# Antibody loops against the helical face of a UspA protein

A phenylalanine was the only aromatic residue in the site, a mostly helical surface otherwise rich in glutamate, arginine and small side chains. The target was a nucleotide-binding universal stress protein of the UspA family from Haloferacales, and the binder was an antibody Fv. All structures and outcomes here were computed, with a model's interface score standing in for any measurement of binding.

Target sequence: MYDAILFPTDGSAGATRAFDHALELAEDQEATLHVLHVVDVLSPGASLHETIRERMVERGGSLVETLAAEGRERGVTVETAVREGDPAATIVDYASSEGVDVVVMPTHGRRELTKAVLGSVTDKVVRTGDVPVLVATFED

Starting design: VH: EVQLEESGGGLVTPGGSLRLSCAASGYSISSSSMSWVRQTPEKRLEWVAFISSYLGRTSYPDTVKGRFTISRDDAKNTLYLQMSSLQSEDTAMYYCTRNENGVPAYWGRGTTLTVSS VL: QAVVTQESALTTSPGETVTLTCRSSTGAITKKNRANWVQEKPDHLFTGLIGARNIRIAGVPVRFSGSLIGGKAALTITGAQTEDEAIYFCALGHGYNTVFGGGTKLTVL

The predicted pose of the binder on its target:
């Protein structure tokens, strides 16, 4: 059913649990798993200081390659990317340009508010994207 | 060069407990998944424990689930297998493995566990 | 639960092509099973040969290849050499679980 699956991640505990589900889906569908981290250039640290931005990009690179290593060890084809930009817009643009069939996201991200509310990035991707979104619950 | 060295095997009576250790060198144990695999006296290979690289997810076959626990200490670059409620069927040569592409790619030389009364 | 079955022994000669097979009691082996191959040489020297269906582990000679043929996993050695005399285990992986076959003793004469 799926040939390409997108997993955007900020490295939070919720995103990590969602990764396990994304990986299982990619394995079962024999799909390419895309692991994407977006450095939010509108965050005050990133926009104000080049060294902080460079560190965020480097950390994002380490994160996506760590997840890729786990996927590749199970025989999943994994592509990694680090992008800079608005997270939701960047995720939507990446999904379109790479021909992604489904996006797997957690209900909450790094700035977890309450369990009754979708994270702002997830909500925006669902509302503005053209690609199906599978939202992993915290319990999964 | 990836090197794995198992230790801690020995003779144990049924019902006993033992912890195996695997000292890794040439790579960080957090960079790949690892397993414990045993070879029985009948020369059959049996996977007995798995731990994933990033998520730290563990998995066990039903034959040892609840009795064996895999763990790692990233600071010591060491993998462990805690075994309890040992039975004669657990007698084997135990190997730790560094997995690549889903296969046990690099193996140690093994450590012997004998469960006998 | 699955029983993984391999030939108990095969004999070949230097320069010949030999194919070892692996089958599952639960049905045809597909890409989801991710058939893998491990070599055991004398004195318990184990190495991985093939992972992720058909990917050679670093340092494994190109004469070794993995494939799926007719619902079975296959390890083909193209141009067998005397040092290939060993026991070859099939390992079927799905998720985090692995089941090994009984091993095939390959003799190269």
């Amino acid at each position: 059913m799926y040939d390409a699956i997108l997993f955007p991640t900020d490295g939070s505990a919720g995103a990590t649990r969602a990764f396990d589900h994304a990986l299982e889906l990619a394995e079962d569908q024999e799909a390419t798993l895309h692991v994407l981290h977006v450095v939010d250039v509108l965050s005050p640290g990133a926009s104000l200081h080049e060294t902080i931005r460079e560190r965020m990009v480097e950390r994002g690179g380490s994160l996506v390659e760590t997840l890729a290593a786990e996927g590749r060890e199970r025989g999943v084809t994994v592509e990694t990317a680090v992008r800079e930009g608005d997270p939701a817009a960047t995720i939507v643009d990446y999904a379109s340009s790479e021909g992604v069939d489904v996006v797997v996201m957690p209900t909450h991200g790094r700035r977890e508010l309450t369990k009754a509310v979708l994270g702002s990035v997830t909500d925006k991707v669902v509302r503005t994207g053209d690609v199906p979104v599978l939202v992993a619950t915290f319990e999964d | 060069e990836v090197q794995l060295e198992e230790s801690g095997g020995g003779l144990v009576t049924p019902g006993g407990s033992l912890r195996l250790s695997c000292a890794a060198s040439g790579y960080s144990i957090s960079s790949s998944s690892m397993s414990w695999v045993r070879q029985t006296p009948e020369k059959r290979l049996e996977w007995v424990a798995f731990i994933s690289s990033y998520l730290g997810r563990t998995s066990y076959p039903d034959t040892v689930k609840g009795r064996f626990t895999i763990s790692r200490d990233d600071a010591k670059n060491t993998l462990y297998l805690q075994m309890s409620s040992l039975q004669s069927e657990d007698t084997a040569m135990y190997y730790c493995t560094r997995n690549e592409n889903g296969v046990p790619a690099y193996w140690g030389r093994g450590t012997t566990l004998t469960v006998s009364s | 639960q699955a029983v993984v079955t391999q030939e108990s022994a095969l004999t070949t000669s230097p320069g010949e092509t030999v194919t070892l097979t692996c089958r599952s009691s639960t049905g045809a082996i597909t890409k989801k099973n991710r058939a893998n191959w491990v070599q055991e040489k004398p004195d318990h020297l184990f190495t991985g040969l093939i992972g992720a269906r058909n990917i050679r582990i670093a340092g494994v000679p190109v004469r070794f290849s993995g494939s799926l043929i007719g619902g079975k996993a296959a390890l083909t050695i193209t141009g067998a050499q005397t040092e290939d005399e060993a026991i070859y285990f099939c390992a079927l992986g799905h998720g985090y679980n692995t089941v090994f076959g009984g091993g095939t003793k390959l003799t190269v004469l």

Numbering runs sequentially along each chain rather than by an antibody scheme. Binder residues are labelled heavy or light, and all others belong to the target. Each candidate was made from the running best and compared with it.

## Loops of both chains

The first candidate combined heavy S33K in CDR-H1 with heavy N101Q in CDR-H3. The starting design had no reliable pose, so neither original residue could be assigned a partner. The candidate was inferior by the score. It too lacked a dependable placement, leaving no contacts to explain the effect of the longer side chains.

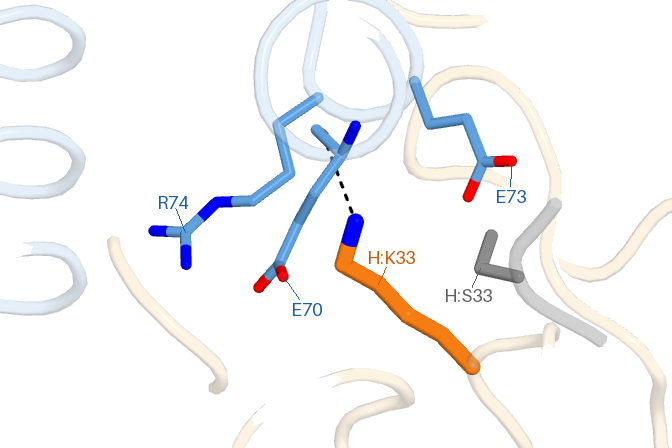
Heavy S33K with target Glu70, Glu73 and Arg74, showing the old side chain in gray, the new one in orange and the target residues in blue. These views use one predicted model apiece and draw its polar contacts as dashes; the text counts only contacts that most of the models share.

Heavy E100I in CDR-H3 was next paired with light Y96N in CDR-L3, replacing an acid and an aromatic residue whose contacts were likewise unknown. The score rated this pair inferior to the start. The pose stayed uncertain, and the loss could not be assigned to either mutation.

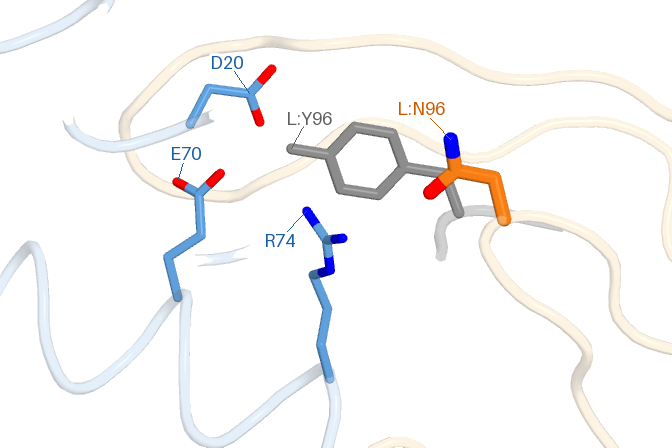
Light Y96N with target Asp20, Glu70 and Arg74.

Heavy L55K put a charge in place of a hydrophobic residue in CDR-H2, while light R53H shortened a basic residue in CDR-L2. Neither original had an established contact. The result was again inferior, with no trustworthy pose to interpret, and the starting design remained the running best.

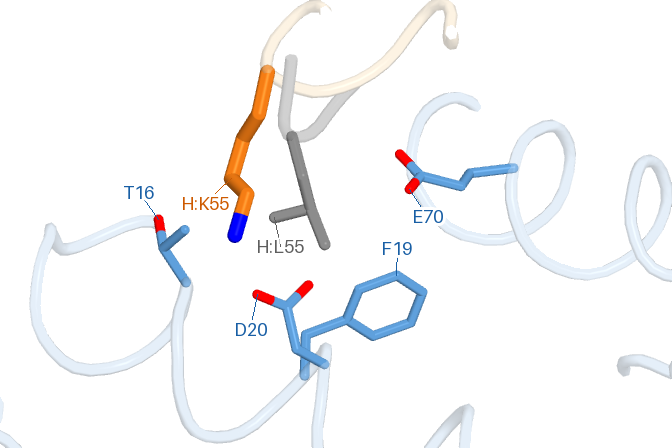
Heavy L55K with target Thr16, Phe19, Asp20 and Glu70.

## Heavy CDR-H3 and CDR-H1

Heavy N101D exchanged an amide with no assignable partner for a carboxylate of nearly the same shape. This candidate was far superior by the score and became the running best. The Fv now took a defined position, with heavy Asp101 just grazing Arg72. A negative charge near that arginine may have favored the placement, although so light a contact did not fully explain so large a gain.

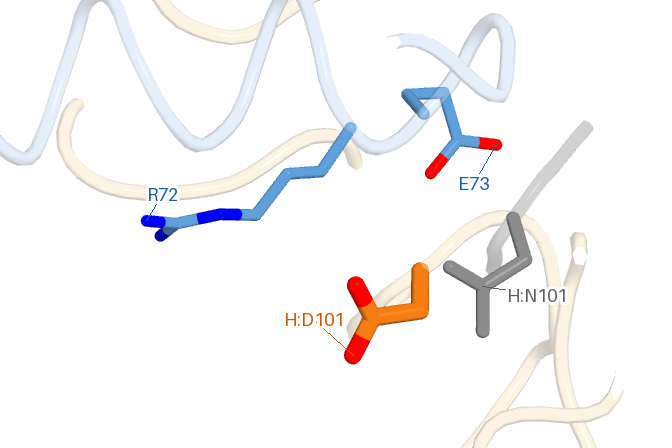
Heavy N101D with target Arg72 and Glu73.

Heavy S32A and S33P altered adjacent CDR-H1 residues. Heavy Ser32 had brushed Ala69, and heavy Ser33 had rested against Glu73. The pair proved superior and was carried forward. Heavy Ala32 kept the faint contact, and heavy Pro33 packed against both Ala69 and Glu73, while heavy Tyr54 lost its packing on Glu70. The compact proline ring plausibly fitted the helix surface and stiffened the loop, but its share could not be separated from that of the alanine.

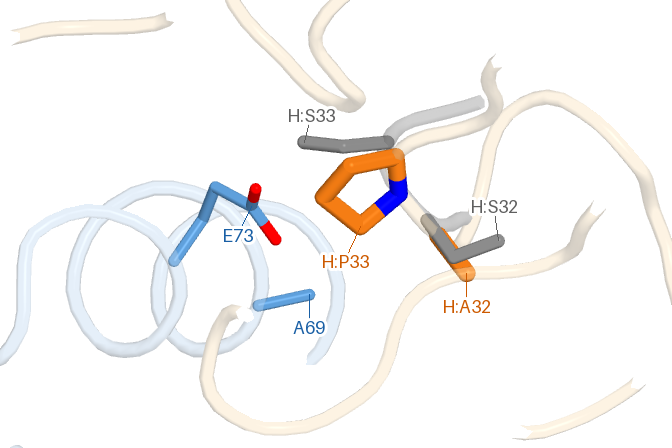
Heavy S32A and S33P with target Ala69 and Glu73.

## The CDR3 loops and light CDR-L1

Light T98S removed a methyl group from a CDR-L3 residue that made no persistent contact with the target. The score was essentially unchanged, and the mutation was not kept. The serine also stayed clear of the target, which probably explained the indifference. Elsewhere, heavy Tyr54 regained its packing on Glu70, and heavy Arg57 approached the similarly charged Arg74.

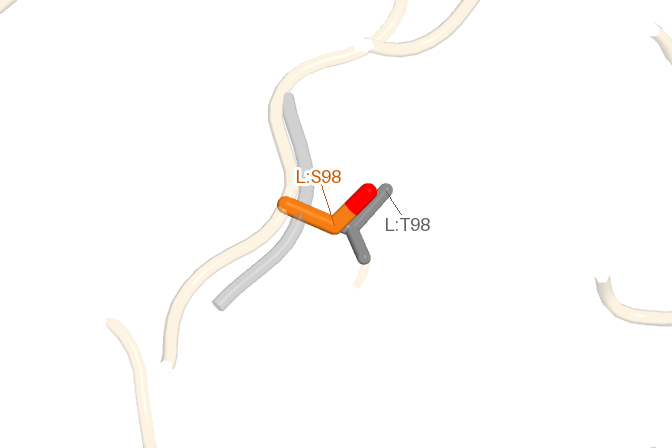
Light T98S, with no target residue near enough to be drawn.

Heavy P104Q replaced a CDR-H3 proline that also had no lasting partner. This candidate came out about level with the running best, which was retained. The glutamine found no partner either, suggesting a position of little importance to the interface. Heavy Tyr54 again packed on Glu70, and light Arg34 drew close to the positive charge of Arg74.

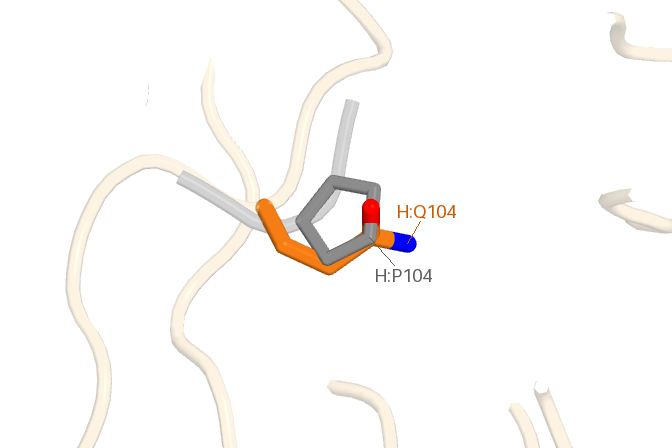
Heavy P104Q, with no target residue near enough to be drawn.

Heavy D101G was combined with light R34Q in CDR-L1. The aspartate had skimmed Arg72, and the arginine had lain against Arg74 and Gly75, where the helix ends. By the score, the candidate was far inferior. It no longer docked in a reliable way. Losing the carboxylate was a plausible cause, given the earlier effect of heavy N101D, but the shorter, neutral residue at light position 34 could also have contributed.

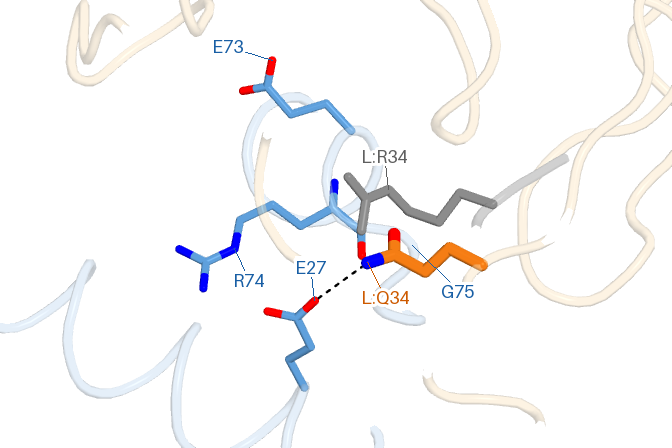
Light R34Q with target Glu27, Glu73, Arg74 and Gly75.

## The helix face and its rim

Heavy P33H and Y54M changed two residues facing the helices. Heavy Pro33 had packed on Ala69 and Glu73. Heavy Tyr54, in CDR-H2, had covered Phe19, Thr66 and Leu67 while its backbone hydrogen-bonded to Glu70. The variant was far inferior to the running best, and the model could not place it with confidence. Histidine may have been too bulky at position 33, as lysine may have been earlier, and methionine lacked a flat ring for the hydrophobic patch. Neither effect was isolated.

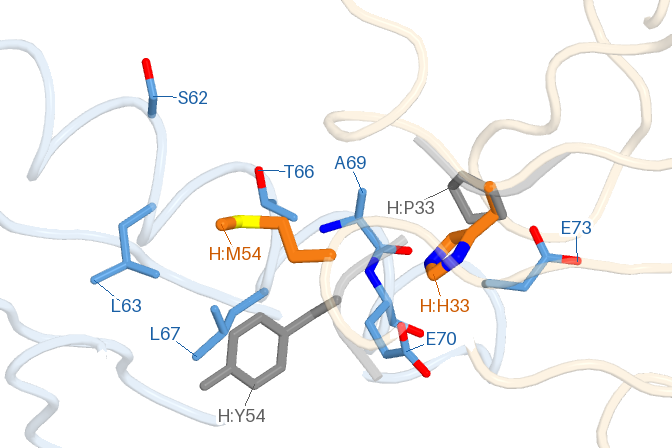
Heavy Y54M and P33H, laid onto the earlier design's pose, with target Ser62, Leu63, Thr66, Leu67, Ala69, Glu70 and Glu73.

Light K32F introduced an aromatic ring where a CDR-L1 lysine had made only glancing contact with Glu30. The score judged it far inferior. No dependable pose survived this single mutation. The lysine may have supplied a useful attraction to an acidic target, though its marginal contact gave little account of the size of the loss.

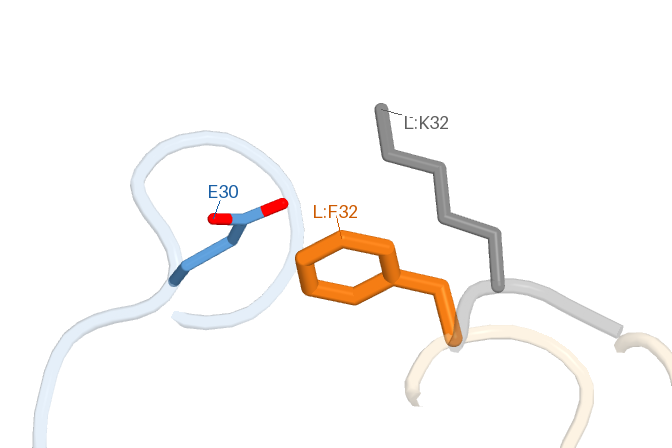
Light K32F with target Glu30.

Light A52Q lengthened a CDR-L2 residue that had lightly touched Arg72 and Gly75. This candidate was inferior by the score. The glutamine nevertheless hydrogen-bonded to the backbone of Arg72 and packed on Gly75, and light Arg34 gained a salt bridge with Glu73. Against this, light Arg53 lost its packing on Gly75, and heavy Arg57 moved near Arg74. The larger side chain may have disturbed the surrounding fit by more than the added contacts repaid.

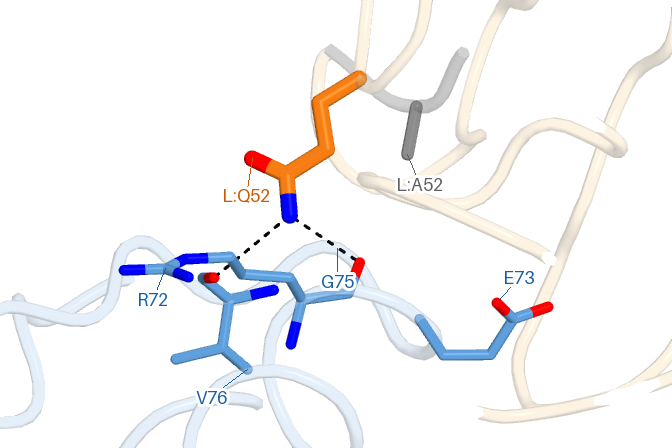
Light A52Q with target Arg72, Glu73, Gly75 and Val76.

## Heavy CDR-H2 and CDR-H3

Heavy Y54G removed the ring that had packed on Phe19, Thr66 and Leu67, at a position whose backbone bonded to Glu70. An inferior score followed. The glycine retained only a trace of contact with Thr66, and the hydrogen bonds from heavy Ser52 and Ser53 to Glu70 disappeared as well. The tyrosine therefore seemed both to cover the hydrophobic patch and to hold its loop in place around Glu70, a reading consistent with the methionine variant.

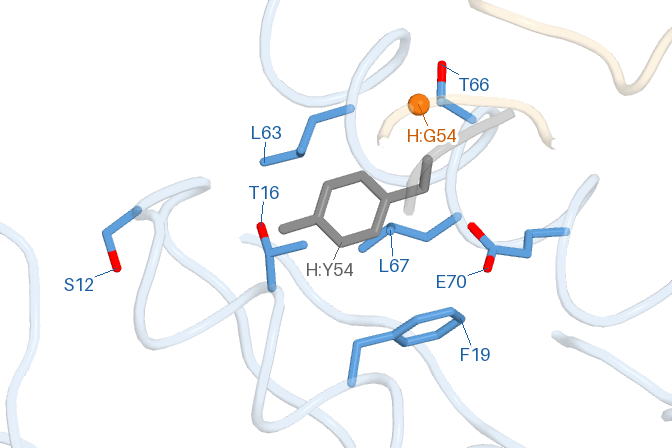
Heavy Y54G with target Ser12, Thr16, Phe19, Leu63, Thr66, Leu67 and Glu70.

Heavy S30D and R57E added acids to CDR-H1 and CDR-H2. Heavy Ser30 had only grazed Thr66, whereas heavy Arg57 had formed a salt bridge with Asp20. The combination was far inferior by the score. Heavy Asp30 kept the same slight contact, but heavy Glu57 now sat close to the negative charge of Asp20, and light Arg53 no longer packed on Gly75. Turning an attraction into a repulsion was the likeliest cause, although the mutations were not tested apart.

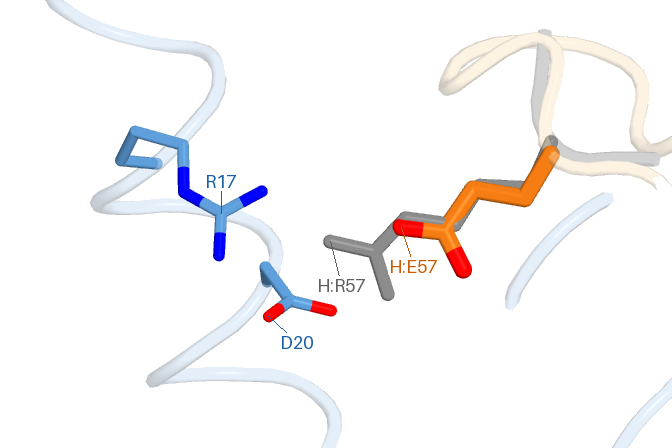
Heavy R57E with target Arg17 and Asp20.

Heavy G56N in CDR-H2 was paired with heavy N99K in CDR-H3. The glycine had no consistent contact, and the asparagine had packed on and hydrogen-bonded to Glu73. This candidate was superior and replaced the running best. Heavy Asn56 stayed out of steady contact, while heavy Lys99 kept the packing and formed a salt bridge with Glu73. Heavy Leu55 lost its packing on Thr16, light Arg53 lost its packing on Gly75, and heavy Arg57 came near Arg74. The new charge pair probably outweighed these costs, though an effect of heavy Asn56 on loop shape remained possible.

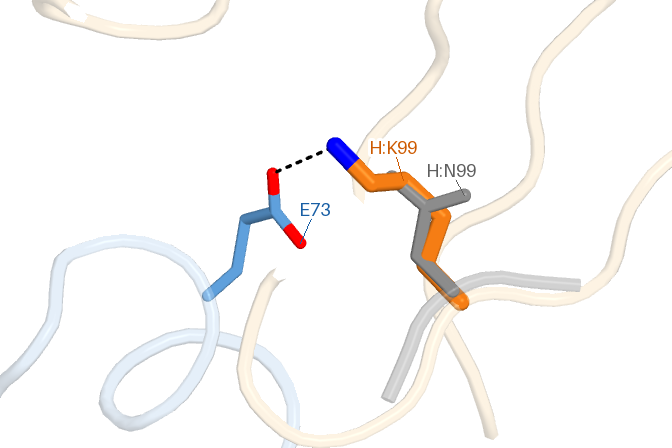
Heavy N99K with target Glu73.

## The assembled interface

The best design overall carried heavy S32A, S33P, G56N, N99K and N101D, with the light chain unchanged. It was far superior to the start by the score, and its predicted interface was moderately confident.

Final design: VH: EVQLEESGGGLVTPGGSLRLSCAASGYSISSAPMSWVRQTPEKRLEWVAFISSYLNRTSYPDTVKGRFTISRDDAKNTLYLQMSSLQSEDTAMYYCTRKEDGVPAYWGRGTTLTVSS VL: QAVVTQESALTTSPGETVTLTCRSSTGAITKKNRANWVQEKPDHLFTGLIGARNIRIAGVPVRFSGSLIGGKAALTITGAQTEDEAIYFCALGHGYNTVFGGGTKLTVL

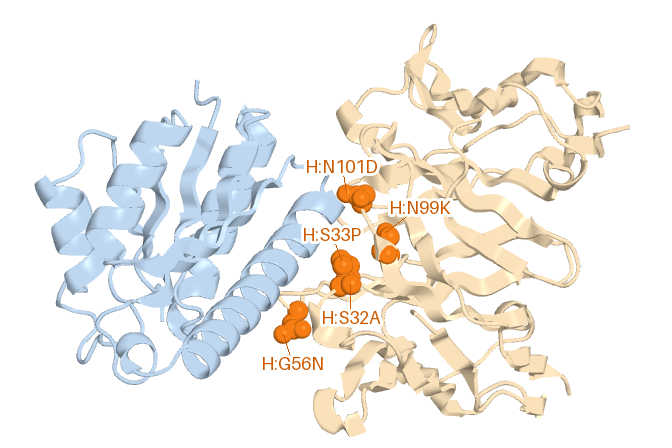
The whole final complex, with the target in pale blue, the binder in pale orange and the side chains that differ from the start as orange spheres.

## What the target favored

The predictions favored a binder organized around Glu70 and Glu73. Glu70 accepted hydrogen bonds from the hydroxyls of heavy Ser52, heavy Ser53 and light Tyr96, and from the backbone of heavy residues 53 to 55. Glu73 paired with a lysine at heavy position 99 and was flanked by heavy Phe50, light Tyr96 and a compact proline at heavy position 33. The patch around Phe19 and Leu67 suited an aromatic ring at heavy position 54, with heavy Leu55 alongside on Phe19.

At the edges, the favored residues were an arginine at heavy position 57 opposite Asp20, an aspartate at heavy position 101, a lysine at light position 32 and a small residue at light position 52. Light Arg34 and Arg53 engaged the helix end and the following loop, from Glu73 to Thr77, though neither was varied alone. The predictions argued against stripping the ring from heavy position 54, placing an aromatic residue at light position 32 or lengthening light position 52. On the evidence of paired mutations only, they also disfavored an acid facing Asp20 and bulky side chains at heavy position 33.